# Swapping residues in an antibody Fv against a DUF4375 protein

The target is a bacterial DUF4375 domain-containing protein.

Target sequence: MATTEERDIFNNEYVQIYTNGSGNIVLLFQNEVEKTLAIGEQMNEINEEAYMNGYNWDAFFNYYLEENAPDILESMESDPEAGSYAAYFEDTAENEQKAKRFADIIISLIENEEEIYKILREKGDEIEWD

Starting Fv, with heavy (H:) and light (L:) chains each numbered sequentially: VH: EVQLVESGGGLIQPGGSLRLSCVVSGFNIILNIMSWIRQAPGKGLEWVSVIYASGETYYADSVKGRFTISRDSSQNTLYLQMNSLRAEDTAVYYCARDTFGLDAWGQGTLVTVSS VL: DIQMTQSPSPLSASVGDRVTITCQASQDIGSLLNWYQQKPGKAPKLLIHDASSLQAGVPSRFSGSGSGTDFTFTISSLQPEDIATYYCQQNYLEDLTFGGGTKVEIK

In silico complex, binder last:
């Protein structure tokens, strides 16, 4: 009944948000660009379980969101692969805001990577790594 | 336990400057969206400024160019630098955390701008 | 700038009455509207986010509905402790504007 259109919602070096033709909001995290690869390598130096592919970024984000923004986690479904991370939301105004809030979180973490390393040192054993 | 404590309010003449502080505990300020809200005596709530976790900032038109929101992650503190103060800036100033709504508030600090 | 218009203001009702407050946005904001309660001398308290989602610990007599431009906040059975001023706030744009408030009093 309603027309489903693709639209770009947000675009940043690390995170993109857009709608697909199937009525979903999609958040893509760029886990294989220079900065995020460097962060992933440092995470693995801190915690041997944290080999940061898409599955382990999913594990990290699930932990982080459960502790800090569970409303976002409740509304999303992740689709990680070895080389990529995506999160899916139903296309609603509420969920567009949640996706934008998740992107804001991701950008803050990547730009303040010492906060990521602190989490791994203090709580890394609580994360359900893949 | 989440706590927000504002300070730095007081009596100042028009044209003066004040810096408000909001010390936060129970969450990391640099990973959260934070706002300043004010309420003039006997009046309603007025949003003043927001800083996003990414560091982007936005201001109400009434304060743009005069007020600056900032934060210090090492002290877990939010700031509002208020310059060129006017009588109409007289209000109780609240800091608040925004988690899909302003779900945690301080108790406020009073700023009085009077000749 | 999105203008938020609340009515009525003020409002008087008896204990046990159903109280309804409306909020109208100057443009379509989807469901991105919040409701706050403020008692005299206290900071505001978030009751409802996203038009209808009740915050944890908020009594079930409080509810919200609406989307687009027209929103309703309801207290199903007014209690003495519900004497307060209620504010709506749009959460659609970065400039999080509030309605003018509705002071609820007991007759």
């Amino acid at each position: 009944m309603a027309t489903t259109e693709e639209r770009d919602i947000f675009n940043n070096e690390y995170v993109q948000i857009y709608t697909n033709g199937s009525g979903n909001i999609v958040l893509l995290f760029q886990n294989e660009v220079e900065k995020t690869l460097a962060i992933g390598e440092q995470m693995n130096e801190i915690n041997e379980e944290a080999y940061m592919n898409g599955y382990n970024w999913d594990a990290f984000f699930n932990y982080y969101l459960e502790e800090n923004a569970p409303d976002i986690l409740e509304s999303m479904e992740s689709d990680p692969e070895a080389g990529s991370y995506a999160a899916y939301f139903e296309d609603t105004a509420e969920n567009e805001q949640k996706a934008k809030r998740f992107a804001d979180i991701i950008i803050s973490l990547i730009e303040n990577e010492e906060e990521i390393y602190k989490i791994l040192r203090e709580k890394g054993d609580e994360i359900e790594w893949d | 336990e989440v706590q927000l404590v504002e300070s730095g309010g007081g009596l100042i003449q028009p044209g003066g400057s004040l810096r408000l502080s909001c010390v936060v505990s129970g969450f990391n300020i640099i990973l959260n969206i934070m706002s300043w809200i004010r309420q003039a005596p006997g009046k309603g709530l007025e949003w003043v400024s927001v800083i996003y976790a990414s560091g982007e900032t936005y201001y109400a038109d009434s304060v743009k160019g005069r007020f600056t929101i900032s934060r210090d992650s090492s002290q877990n503190t939010l700031y509002l630098q208020m310059n060129s103060l006017r009588a109409e800036d007289t209000a109780v100033y609240y800091c608040a955390r925004d988690t899909f709504g302003l779900d945690a508030w301080g108790q406020g600090t009073l700023v009085t701008v009077s000749s | 700038d999105i203008q938020m218009t609340q009515s009525p203001s003020p409002l008087s009702a008896s204990v046990g009455d159903r109280v309804t407050i409306t909020c109208q946005a100057s443009q379509d904001i989807g469901s991105l509207l919040n409701w706050y309660q403020q008692k005299p001398g206290k900071a505001p308290k978030l009751l409802i986010h996203d038009a209808s989602s009740l915050q944890a610990g908020v009594p079930s007599r409080f509810s919200g509905s609406g989307s687009g431009t027209d929103f309703t906040f309801t207290i199903s059975s007014l209690q003495p402790e519900d004497i307060a001023t209620y504010y709506c706030q749009q959460n659609y744009l970065e400039d999080l504007t509030f309605g003018g408030g509705t002071k609820v009093e007991i007759k």

All structures and binding effects here are computed predictions, not laboratory measurements.

## H:D98L

H:Asp98, in CDR-H3, forms a salt bridge with the target's Arg101 (target residues carry no prefix). Leucine here is predicted to render the binder far less potent than the starting design.

H:Leu98 finds no stable partner. H:Ile33 also loses Arg101, and H:Ala53 loses its backbone hydrogen bond to Ser108. A hydrocarbon side chain cannot balance arginine's charge, so the salt bridge probably anchors the surrounding contacts too.

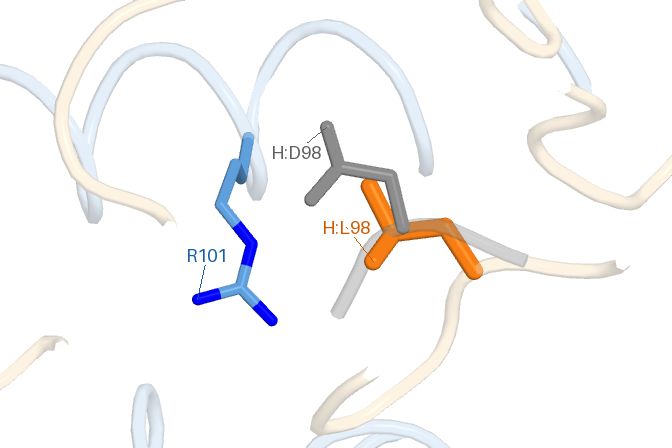
H:D98L beside Arg101, with the old side chain gray, the new one orange and target residues blue. In every panel, a dashed line is a polar contact in that particular model; a bond that most other predictions lack is treated as absent in the text.

## H:D98S/H:F100Y

This variant replaces the same aspartate along with H:Phe100, whose ring lies against Asp71, Ile72, Gln97, Lys98 and Arg101. Against the starting design, the pair likely loses on predicted binding.

H:Ser98 makes no lasting contact, and H:Tyr100 keeps only Asp71. Serine lacks the charge for a salt bridge, and tyrosine's hydroxyl may fit poorly where the plain ring sat, but the two effects cannot be separated.

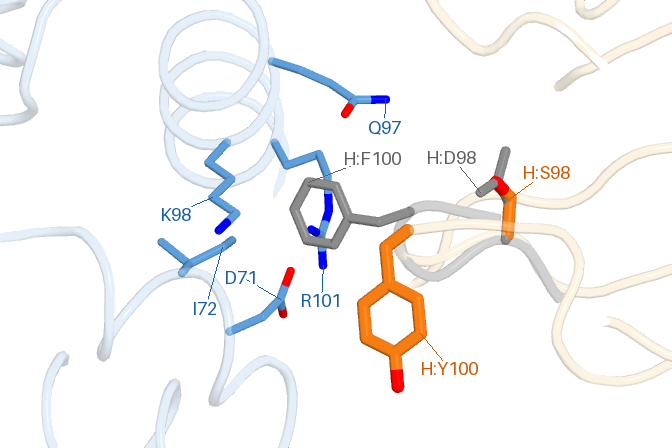
H:D98S and H:F100Y with Asp71, Ile72, Gln97, Lys98 and Arg101.

## H:A53H/L:H49R

H:Ala53, in CDR-H2, hydrogen-bonds through its backbone to Asp104 and Ser108. L:His49 is a framework residue with no regular target contact. The variant is expected to bind far less strongly.

No reliable bound arrangement emerges. A histidine ring may be too large where the backbone approaches the target helix so closely, though the light-chain swap could also contribute.

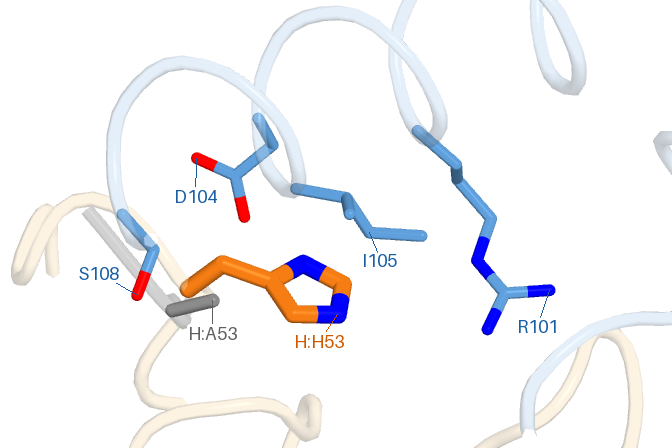
H:A53H near Arg101, Asp104, Ile105 and Ser108.

## L:S31R/L:D50N

L:Ser31, in CDR-L1, has no consistent partner, while L:Asp50, in CDR-L2, rests against Glu94 despite their matching charges. Together, these swaps are predicted to leave the binder much less potent.

The prediction cannot place the Fv with confidence. Adding positive charge and removing negative charge near a glutamate looks favorable on paper, and the contacts do not explain the loss.

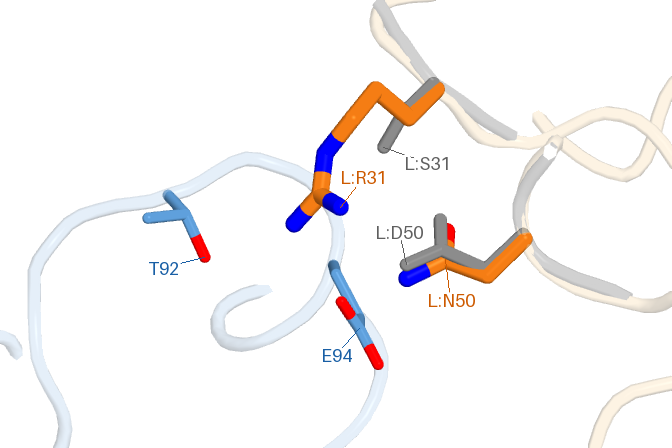
L:S31R and L:D50N near Thr92 and Glu94, overlaid on the earlier design's pose.

## H:S54Y

H:Ser54, in CDR-H2, hydrogen-bonds to Asp104 through both backbone and side chain, and touches Ile107. Against the best design so far, still the original, tyrosine loses heavily on computed binding.

The complex has no dependable geometry. Tyrosine retains a hydroxyl but holds it at the end of a bulky ring, probably too far out to reproduce serine's short hydrogen bond.

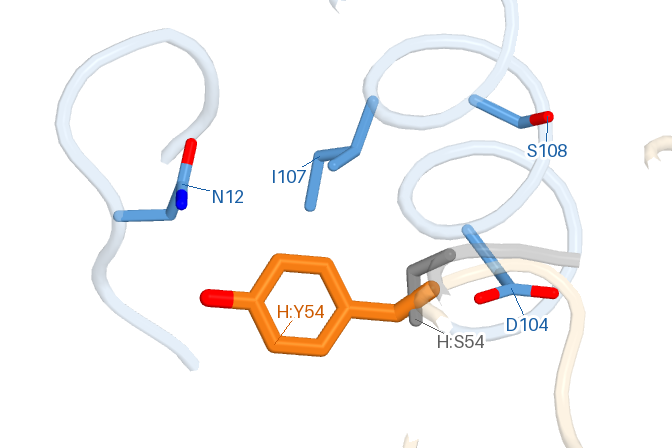
H:S54Y with Asp104, Ile107 and Ser108, overlaid on the earlier design's pose.

## H:F100Y/L:N91Q

The broadly packed H:Phe100 changes together with L:Asn91, a CDR-L3 residue with a backbone hydrogen bond to Gln97. This variant is predicted to bind less strongly.

H:Tyr100 touches Asp71 and hydrogen-bonds to its backbone, but gives up the ring's other partners. L:Gln91 only grazes Gln97 and Arg101. New hydrogen bonds from H:Thr99 to Arg101 and L:Ser31 to Glu94 apparently do not compensate. Both tyrosine variants shed the same packing, which suggests a preference for phenylalanine, although neither isolates that swap.

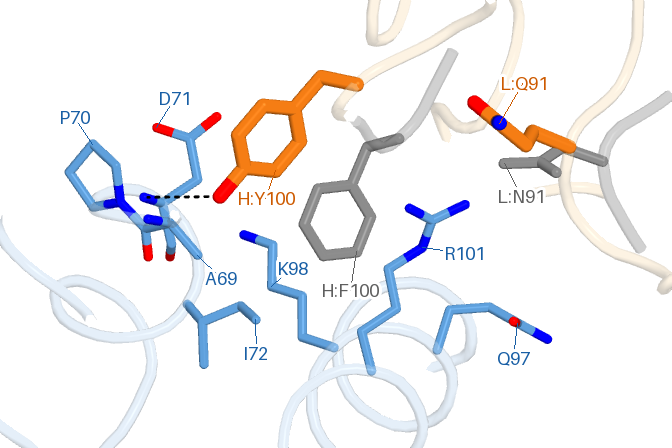
H:F100Y and L:N91Q with Asp71, Ile72, Gln97, Lys98 and Arg101.

## H:S54D

Aspartate now replaces the serine that hydrogen-bonds to Asp104. The swap is expected to make the binder far less potent than the best design so far.

No convincing docking results. Aspartate is fairly small, but it cannot donate serine's side-chain hydrogen bond and would put one negative charge beside another. Taken with tyrosine, this suggests that the position needs a compact donor.

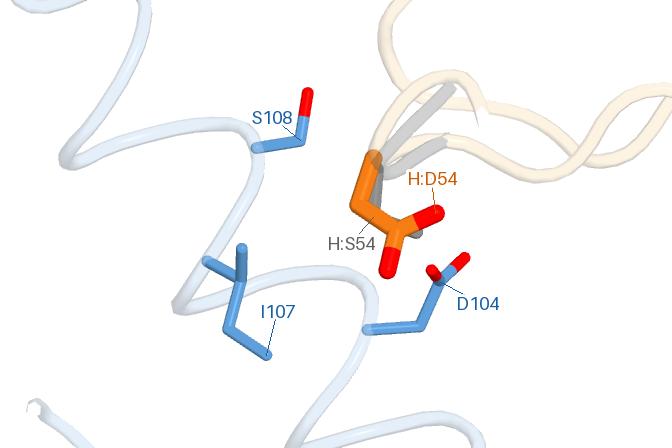
H:S54D with Asp104, Ile107 and Ser108, overlaid on the earlier design's pose.

## H:I33T/H:A53R

H:Ile33, in CDR-H1, leans on Arg101, and the backbone of H:Ala53 binds Asp104 and Ser108. The pair loses on modelled binding by a wide margin.

The binder's placement becomes uncertain. Arginine could in principle pair with Asp104, but may have no room here, while threonine offers Arg101 less nonpolar surface. Either could be responsible.

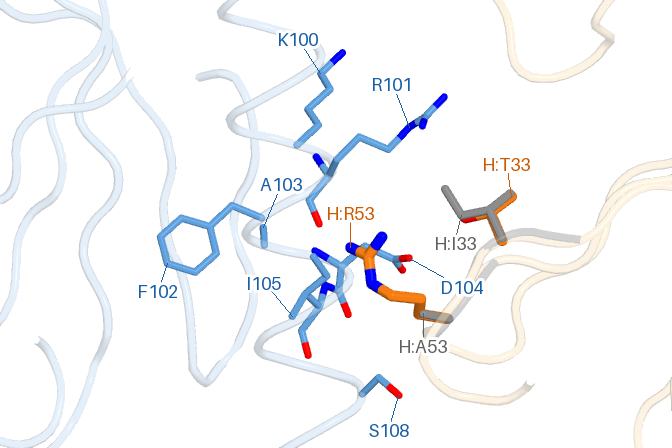
H:I33T and H:A53R near Arg101, Asp104 and Ser108, overlaid on the earlier design's pose.

## L:D50R

This swap reverses the charge of L:Asp50, which sits against the likewise negative Glu94. The variant is expected to bind about as strongly as the best design so far, which stays in place.

L:Arg50 forms a salt bridge, but with Glu115, and the Fv adopts a different pose. The tie therefore compares two binding arrangements and says little about relieving repulsion at Glu94.

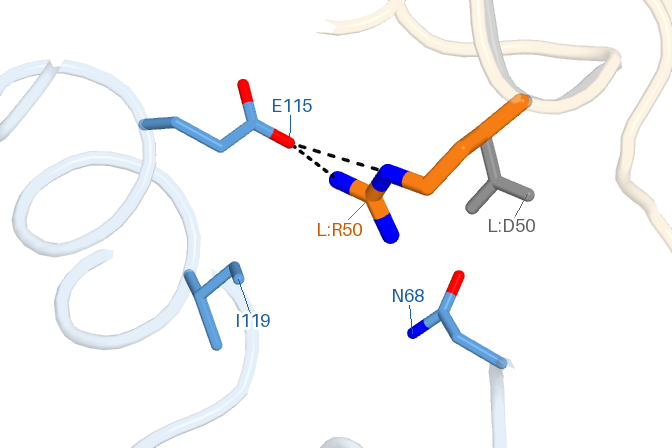
L:D50R near Asn68, Glu115 and Ile119, with the old binder overlaid on the new pose.

## H:A53Y

H:Ala53, with its backbone bonds to Asp104 and Ser108, now changes alone. Tyrosine is predicted to render the binder far less potent.

Again the model settles on no trustworthy complex. This time the position itself accounts for the loss. Histidine, arginine and tyrosine are all much larger than alanine, so crowding against the helix is a plausible common cause.

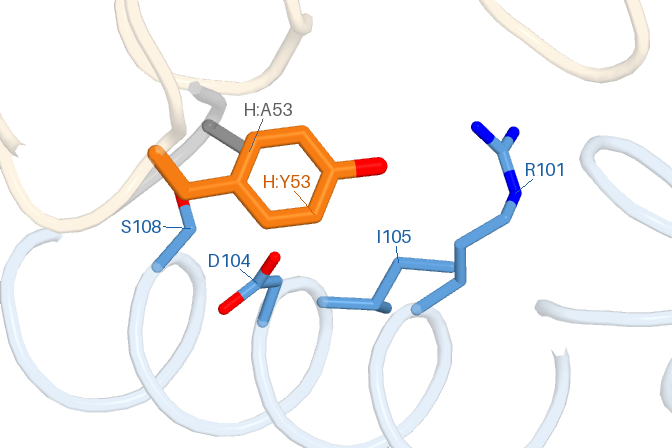
H:A53Y near Arg101, Asp104, Ile105 and Ser108.

## H:Y52L

H:Tyr52, in CDR-H2, lies against Asp104. Compared with the best design so far, leucine roughly ties on computed binding, and the swap is not kept.

H:Leu52 maintains that contact, so neither the aromatic ring nor its hydroxyl seems essential. Elsewhere, L:Ser31 gains a hydrogen bond to Glu94 as L:Asp50 stops packing against it.

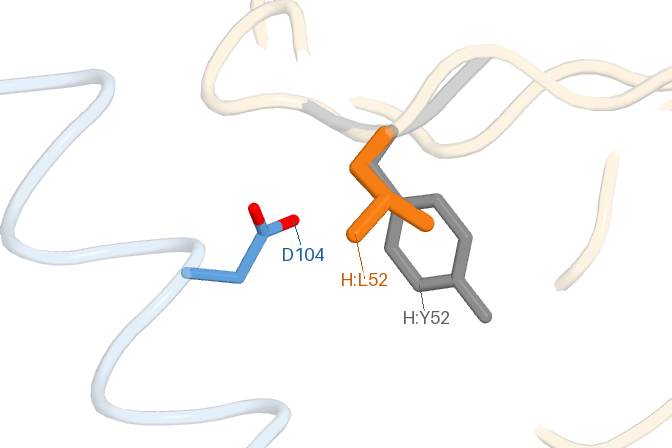
H:Y52L beside Asp104.

## L:S31K

L:Ser31 has no steady partner in the starting design. The lysine variant is predicted to bind more strongly, and it becomes the best design so far.

L:Lys31 packs against Glu94 and makes a backbone hydrogen bond with it. L:Asp50 no longer sits close to that glutamate, and H:Leu31 picks up Ser108. The gain plausibly comes from exchanging a repulsive neighbor for a compatible one, although no salt bridge appears. Positive charge alone may not suffice, since arginine here, combined with L:D50N, fared badly in the prediction.

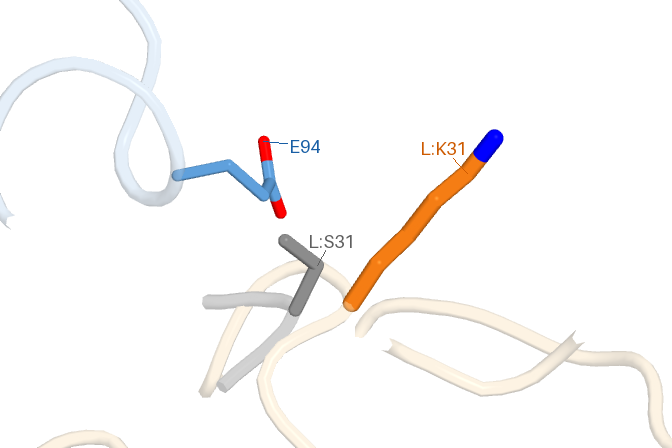
L:S31K beside Glu94.

## H:L31W/L:N91E

In the design carrying L:S31K, H:Leu31 of CDR-H1 nestles against Tyr64, Ser108 and Leu109, while L:Asn91 keeps its backbone bond to Gln97. These swaps are expected to make the binder much less potent than that design.

No well-defined binding mode remains. Tryptophan may overfill leucine's space, and glutamate may bring an unsatisfied charge into the interface. The pair does not reveal which matters more.

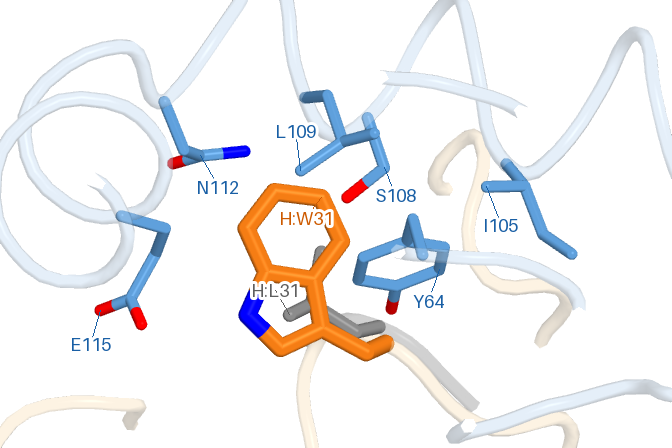
H:L31W near Tyr64, Ser108 and Leu109, overlaid on the earlier design's pose.

## H:N28T/H:A53G

H:Asn28, in CDR-H1, hydrogen-bonds to Glu115. H:Ala53 touches Asp104 and makes backbone bonds to it and Ser108. Against the best design so far, the pair likely wins on predicted binding, and both swaps join L:S31K.

H:Thr28 only brushes Glu115, and H:Gly53 retains just the backbone bond to Asp104. L:Leu32 gains packing on Gln97, but H:Ile30 loses its bond to Ser108 and H:Leu31 leaves Tyr64. These contacts do not explain the gain. Glycine may ease a tight fit, consistent with the results for larger residues there, but neither swap is tested alone.

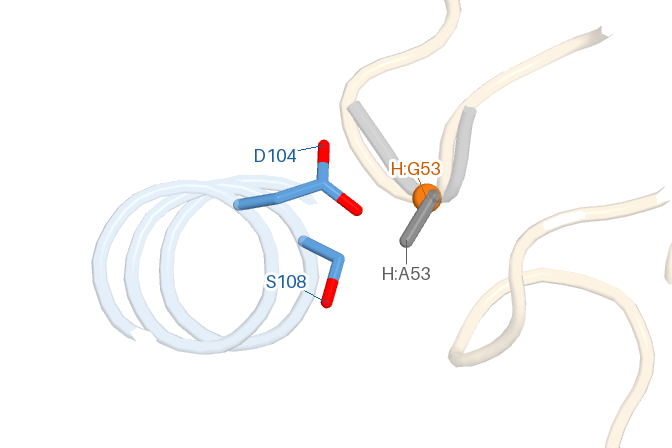
H:A53G with Asp104 and Ser108.

## The resulting design

The best design overall carries H:N28T/H:A53G/L:S31K. It is predicted to bind far more strongly than the start, with a confidently modelled interface.

Final sequence: VH: EVQLVESGGGLIQPGGSLRLSCVVSGFTIILNIMSWIRQAPGKGLEWVSVIYGSGETYYADSVKGRFTISRDSSQNTLYLQMNSLRAEDTAVYYCARDTFGLDAWGQGTLVTVSS VL: DIQMTQSPSPLSASVGDRVTITCQASQDIGKLLNWYQQKPGKAPKLLIHDASSLQAGVPSRFSGSGSGTDFTFTISSLQPEDIATYYCQQNYLEDLTFGGGTKVEIK

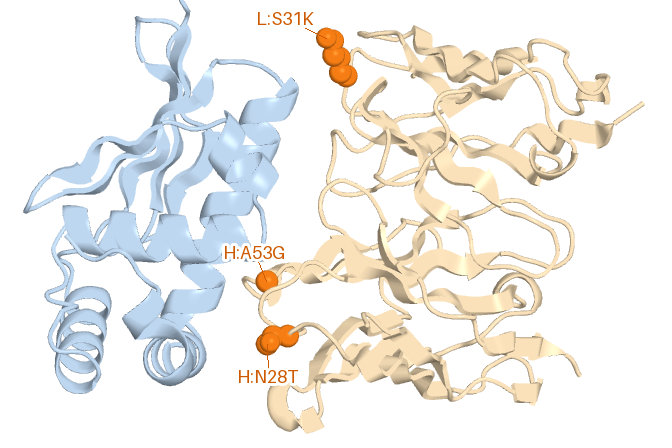
The whole final complex, with the target pale blue, the binder pale orange and side chains that differ from the start as orange spheres.

## What this target wants from a binder

The predictions favor an interface built around Arg101 and Asp104. At Arg101, they favor the negative charge of H:Asp98, flanked by nonpolar H:Ile33 and H:Phe100, whose ring also reaches Ile72, Gln97 and Lys98. At Asp104, they favor a tiny residue at H:53 and serine's short hydrogen-bond donor at H:54, while H:52 accepts tyrosine or leucine.

Toward the edges, lysine at L:31 suits Glu94, and L:Leu32 and L:Asn91 hold Gln97. H:Ile30 contacts Asn112, and H:Leu31 covers Ser108, Leu109 and Glu115.

The predictions argue against removing the charge at H:98, adding bulk at H:53 or H:54, and placing an acid at H:54. Tyrosine at H:100, tryptophan at H:31 and longer side chains at L:91 also look unfavorable, though that evidence comes only from paired swaps.